The target was a bacterial macro domain-containing protein, possibly a single domain of it: MQVHVALAEIFKLQVDAIVNPANSLGIMGGGTGGAIRRHGGDVIQHEAMSRSPIAVGAAIVTGPGALPCAHIIHAPTMEEPGMRIGAENVRRAARAALIASDRLQFKVIAFPGMGTDLGDVPMDEAARAIVEEIRAHKRPFPETIYLVDTSQDMVEMFEDALRNAQQNL

The starting design was a 77-residue helical minibinder: MEDFKKKVDELAEKFDKVMKELFKKYGKNSKEVREFIFSFAKDYLKLEDEALKSKEGKEDLFRFLKVMRPYLRLLLQ

The site lay mostly on the target's loops, spanning S24 to G31, S52 to A55, E79 to R84, and D117 and L118, with helical residues between R37 and S50 alongside. It mixed nonpolar side chains, glycines and charges of both signs. All structures and changes in binding described here came from computation, not from experiment. Mutations were made in the binder, and each mutant was built on and compared with the current lead. Initially that was the starting design, which had no reliably predicted position on the target.

## Mutant 1: F62Y

F62Y, in the binder's third helix, was predicted to be tolerated. The mutation added a hydroxyl to the aromatic ring, but the tyrosine found no consistent partner on the target. The starting design remained the current lead.

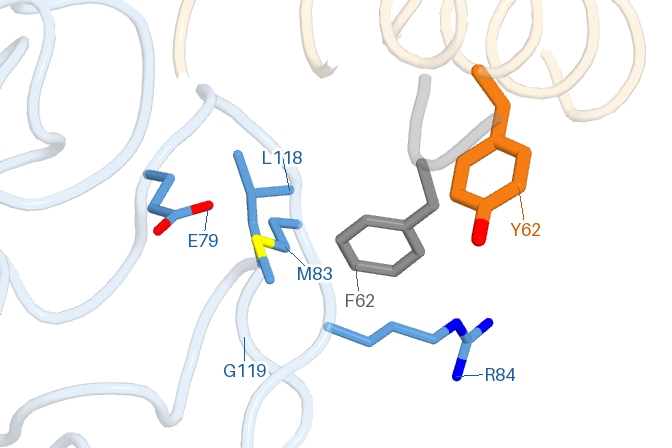
F62Y is shown with the old side chain in gray, the new one in orange, and target residues E79, M83, R84, L118 and G119 in blue. These views use one predicted model apiece and draw its polar contacts as dashes; the description keeps to bonds found in a majority of the models.

## Mutant 2: L45K+K58A+L72R

The predicted effect of L45K+K58A+L72R was negative. Leucines in helices 2 and 3 became positively charged residues, while a helix 3 lysine became alanine. Neither design could be placed reliably on the target, so contacts could not explain the loss. The mutations were dropped.

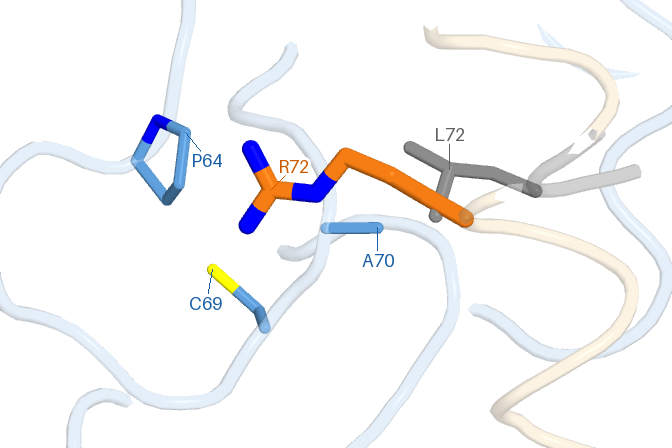
L72R is shown near target P64, C69 and A70, with the old binder laid onto the new pose.

## Mutant 3: R34K

R34K was predicted to be advantageous. The binder now took up a defined position, with K34 in helix 2 hydrogen-bonding to the backbone of target M49 and S52. Both side chains are positive, so lysine's smaller tip may have suited the backbone carbonyls there better than arginine's broad guanidinium group. This mutant became the current lead.

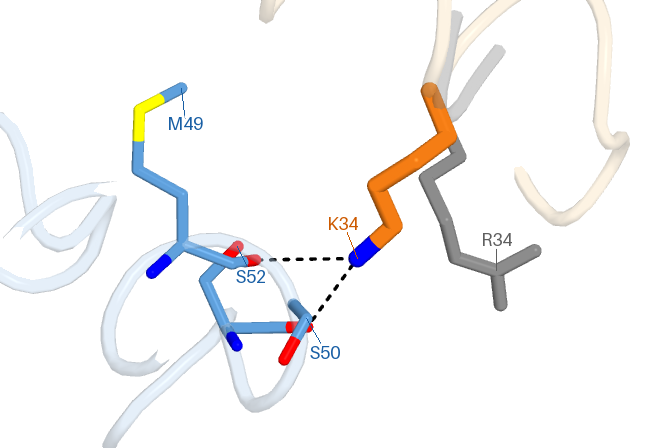
R34K is shown with target M49, S50 and S52.

## Mutant 4: L45N+R73K+L75K

L45N+R73K+L75K gave a predicted loss. Binder L45 had rested against target I27, G29 and R37. In helix 3, R73 had only grazed target E79, and L75 had brushed target L25 and P53. The mutant no longer docked convincingly, and no single mutation could be blamed. It was set aside.

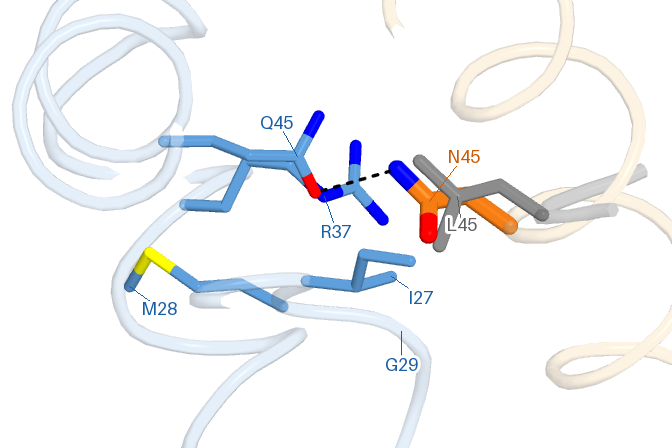
L45N is shown with target I27, M28, G29, R37 and Q45.

## Mutant 5: R73E

R73E was computed to be strongly unfavorable. The binder's arginine had made only marginal contact with target E79, yet with glutamate in its place the binder lost its defined position. Repulsion from target E79 and neighboring E80 was a plausible cause, since charges can interact without close packing. R73 was kept.

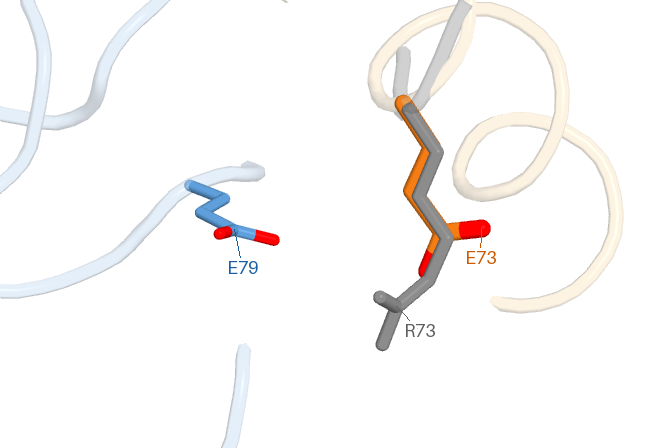
R73E is shown beside target E79, with the mutant laid onto the earlier design's pose.

## Mutant 6: F62Y

F62Y, this time in a binder carrying K34, left predicted binding about the same. The phenylalanine had leaned on target L118. The tyrosine kept that contact, reached target R84, and hydrogen-bonded to target D120 and the L118 backbone, while binder E48 also met L118. The new bonds may only have repaid the cost of taking polar groups out of water. The mutation was not retained.

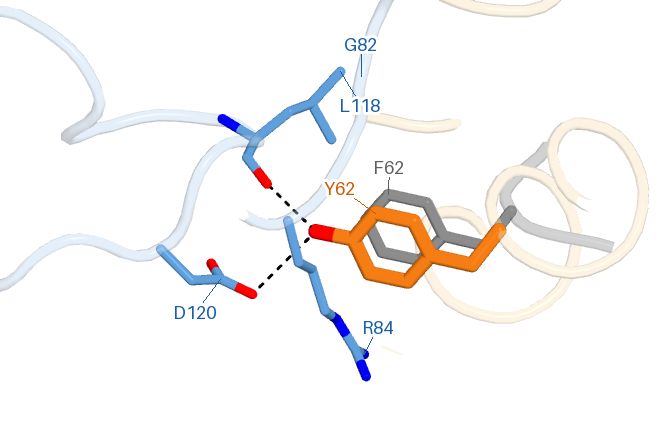
F62Y is shown with target G82, R84, L118 and D120.

## Mutant 7: Y44L

Y44L, in helix 2, was predicted to be tolerated. The tyrosine had lain against target I27 and P81, whereas the leucine made no lasting contact. The binder shifted: its F38 moved from target H46 and S50 to I27, its K42 met target I27 and M49, and its K34 lost the bond to target S52. These exchanges may have balanced out, and the current lead was unchanged.

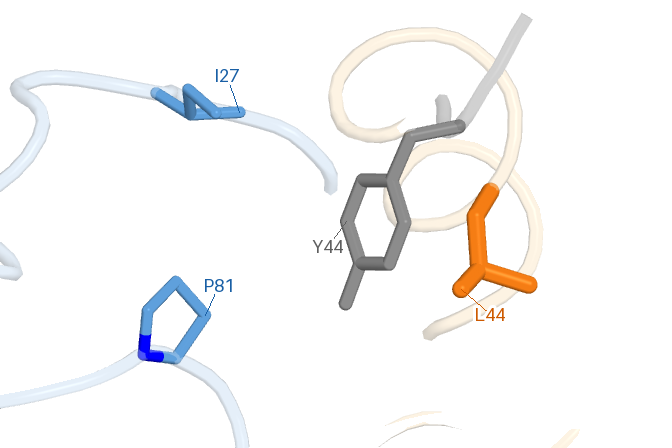
Y44L is shown with target I27 and P81.

## Mutant 8: L65S

L65S produced a large predicted gain. The helix 3 leucine had pressed against target P81 and G82, while the serine sat against target M83. Across in helix 2, F40 gained contact with target I27, E48 with target L118 and L52 with target G30, although Y44 lost target I27.

A smaller side chain probably let the binder settle more closely around this loop, which would explain why new contacts appeared on another helix. The current lead now carried R34K+L65S.

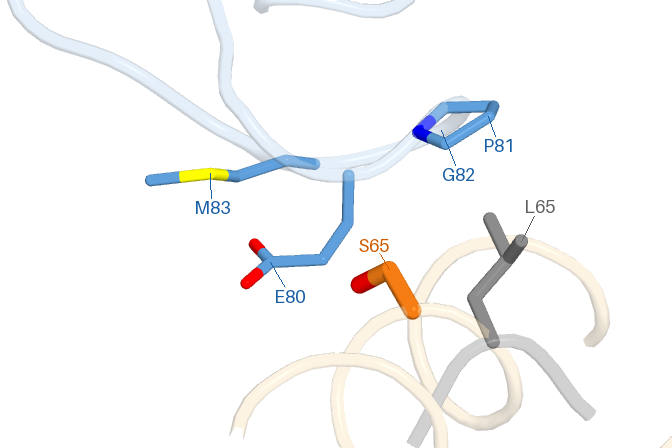
L65S is shown with target E80, P81, G82 and M83.

## Mutant 9: L45N+D49E+R69K

L45N+D49E+R69K was predicted to stabilize the complex. Binder N45 gave up the leucine's contact with target I27, stayed against G29 and R37, and hydrogen-bonded to target Q45. Binder D49 had scarcely reached target R38, but glutamate, longer by one methylene, formed salt bridges with both R37 and R38. Binder K69 still touched target E80, without the arginine's salt bridge.

Elsewhere, binder Y44, E48 and K58 picked up target I27, G30 and L118, respectively, and binder I37 left target L25. The new polar pairings plausibly drove the gain, though no mutation was tested alone. L45N had also been part of a predicted loss in mutant 4, a reminder that a group's outcome says little about each member. All three mutations entered the current lead.

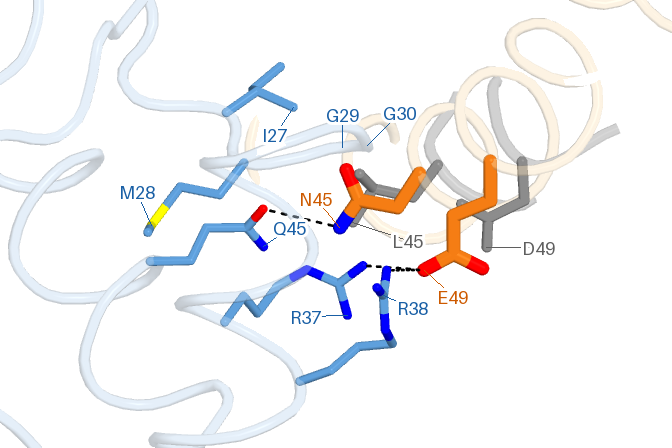
L45N and D49E are shown with target residues including I27, G29, R37, R38 and Q45.

## Mutant 10: L52I

The predicted effect of L52I was neutral. Either isomer at this helix 2 position contacted target G30 and L118, suggesting that the branching of the side chain mattered little. Binder K58 gained a salt bridge to target D117 without evident benefit. L52 stayed.

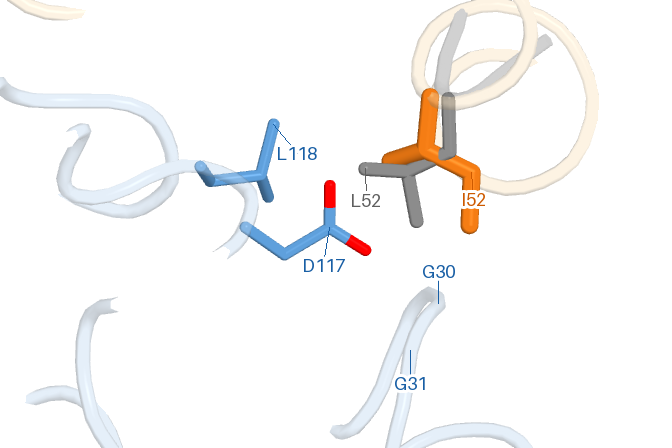
L52I is shown with target G30, G31, D117 and L118.

## Mutant 11: A41W

A41W was predicted to be severely damaging. The helix 2 alanine had nestled against target I27 and M49, and tryptophan additionally reached target D42 and Q45. Some contacts appeared elsewhere, including a hydrogen bond from binder N45 to the target M28 backbone. However, binder F40, N45 and L72 lost their contacts with target I27, R37 and E79, respectively. The bulky indole probably disturbed a close fit that suited a methyl group. The mutant was discarded.

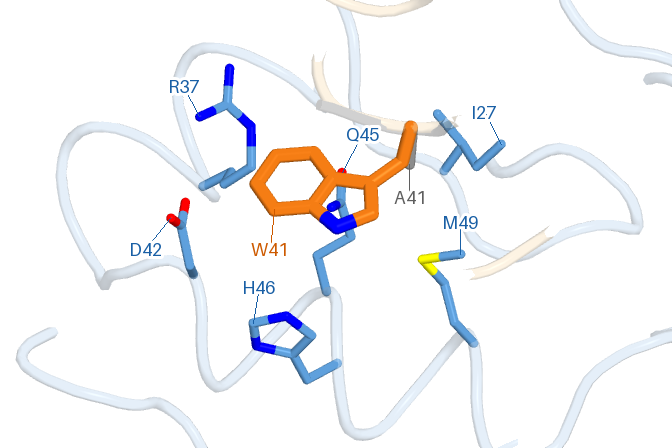
A41W is shown with target I27, R37, D42, Q45, H46 and M49.

## Mutant 12: L72I

L72I made little predicted difference. Like leucine, isoleucine lay against target L25, E79 and E80, and nearby in helix 3, L75 gained contact with target P53. The similar size and nonpolar character apparently preserved the fit. The current lead kept L72.

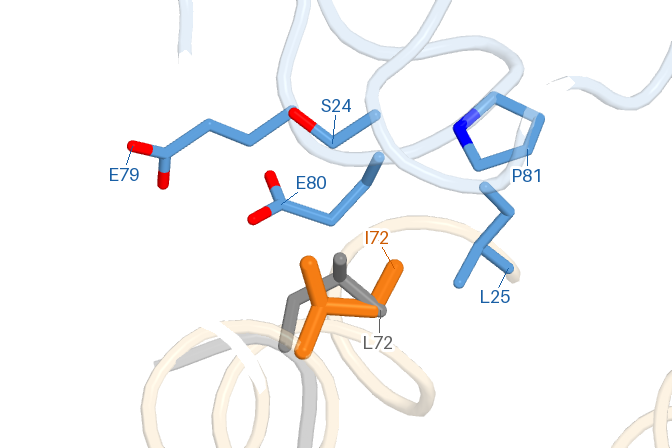
L72I is shown with target S24, L25, E79, E80 and P81.

## Mutant 13: F38I+L61E+K69N

A large predicted loss followed F38I+L61E+K69N. Binder F38 had covered target H46, M49 and S50, binder L61 had met target L118, and binder K69 had lain beside target E80. The mutant had no dependable placement and was dropped. Removing an aromatic face, putting a charge against a leucine, or losing a positive charge near a glutamate could each have contributed.

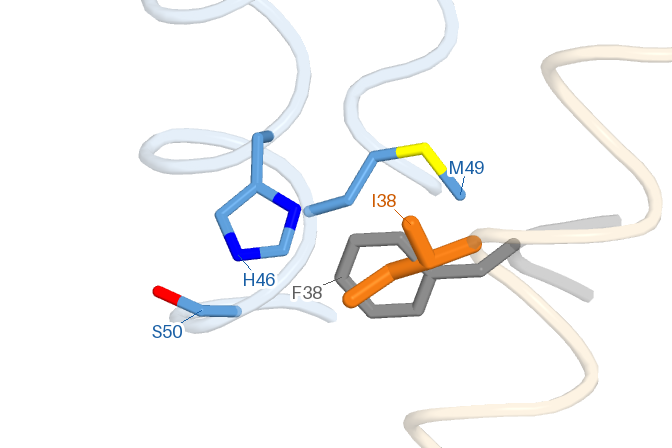
F38I is shown with target H46, M49 and S50.

## Mutant 14: K69F

K69F was predicted to destabilize the complex greatly. Phenylalanine still touched target E80 but offered it no opposite charge. Binder L52 and K58 gained contacts with target D117, while binder K34 lost its bonds to target M49 and S52, and binder F40 left target I27. Lysine may have supplied attraction even without a salt bridge, or the rigid ring may have nudged the binder out of place. K69 was retained.

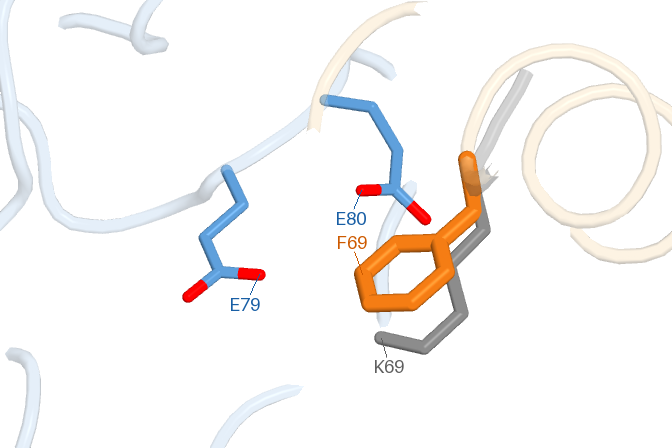
K69F is shown with target E79 and E80.

## Mutant 15: F62Y+K69R+L72V

F62Y+K69R+L72V, all in helix 3, was predicted to be tolerated. Y62 kept the phenylalanine's contact with target R84 but not with M83. R69 restored the salt bridge to target E80, and V72 still reached target L25, E79 and E80. The mutations may each have been neutral or may have offset one another. None was carried forward.

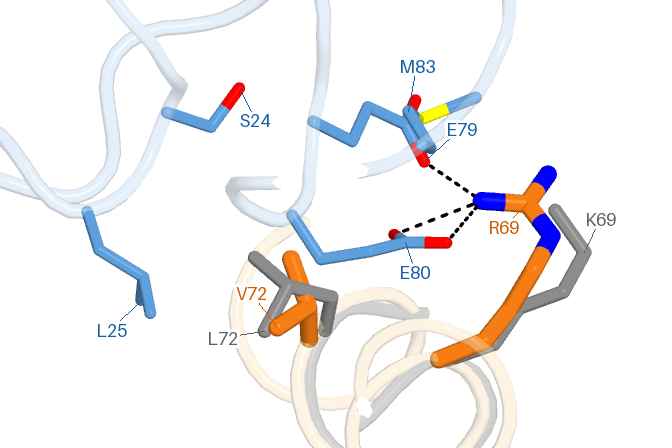
L72V and K69R are shown with target S24, L25, E79, E80 and M83.

## Mutant 16: L76M

L76M was computed to be neutral. Near the end of helix 3, leucine had contacted target S24, P53, A55 and E79, and methionine kept all but E79. This patch seemed to accept either nonpolar side chain, and the current lead stood.

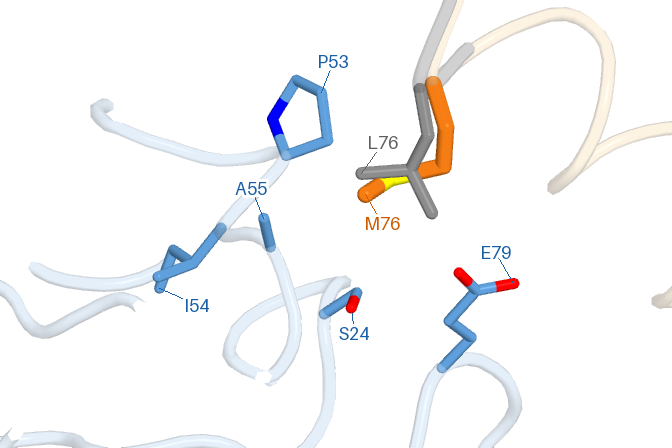
L76M is shown with target S24, P53, I54, A55 and E79.

## Mutant 17: K34V

K34V brought neither a predicted gain nor a loss. The binder's lysine had hydrogen-bonded to the backbone of target M49, S50 and S52, whereas valine had no persistent contact. Those bonds therefore seemed dispensable by this stage, and the earlier gain from R34K may have owed something to removing arginine. K34 stayed.

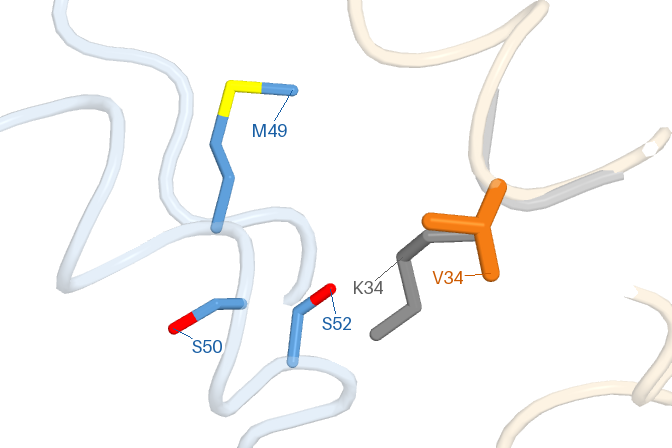
K34V is shown with target M49, S50 and S52.

## The resulting design

The best design was mutant 9, which carried R34K+L45N+D49E+L65S+R69K: MEDFKKKVDELAEKFDKVMKELFKKYGKNSKEVKEFIFSFAKDYNKLEEEALKSKEGKEDLFRFSKVMKPYLRLLLQ

It showed a large predicted gain over the starting design, and its interface was modelled with confidence.

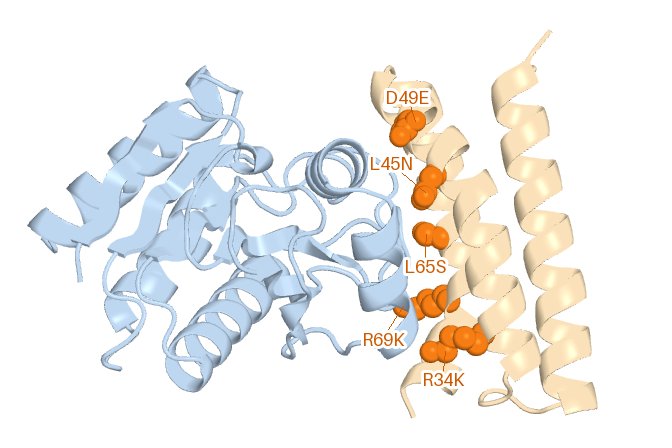
The whole final complex is shown with the target in pale blue, the binder in pale orange, and side chains that differ from the start as orange spheres.

## What the target wants from a binder

The predictions favored nonpolar contacts spread along helices 2 and 3. In helix 2, aromatic F38, F40 and Y44 and a small A41 covered the surface around target I27 and M49. Binder L52 and L61 met target L118, binder F62 lay on target M83 and R84, and aliphatic residues at binder positions 72 and 76 covered target L25 and P53. Serine was strongly preferred to leucine at binder position 65, facing the target's P81 to M83 loop.

Around this packing, the predictions favored complementary polar groups. Binder N45 and E49, adopted together with K69, faced target Q45, R37 and R38, and binder E59 paired with target R84. Positive residues at binder positions 69 and 73 suited the target's acidic E79 and E80. At binder position 34, lysine was preferred to arginine, though valine later served about as well.

The predictions argued against bulk at binder positions 41 and 65, an acid at 73, phenylalanine at 69, and the combination F38I+L61E+K69N. Conservative swaps at 52, 62, 72 and 76 changed little, and extra contacts alone did not ensure better predicted binding.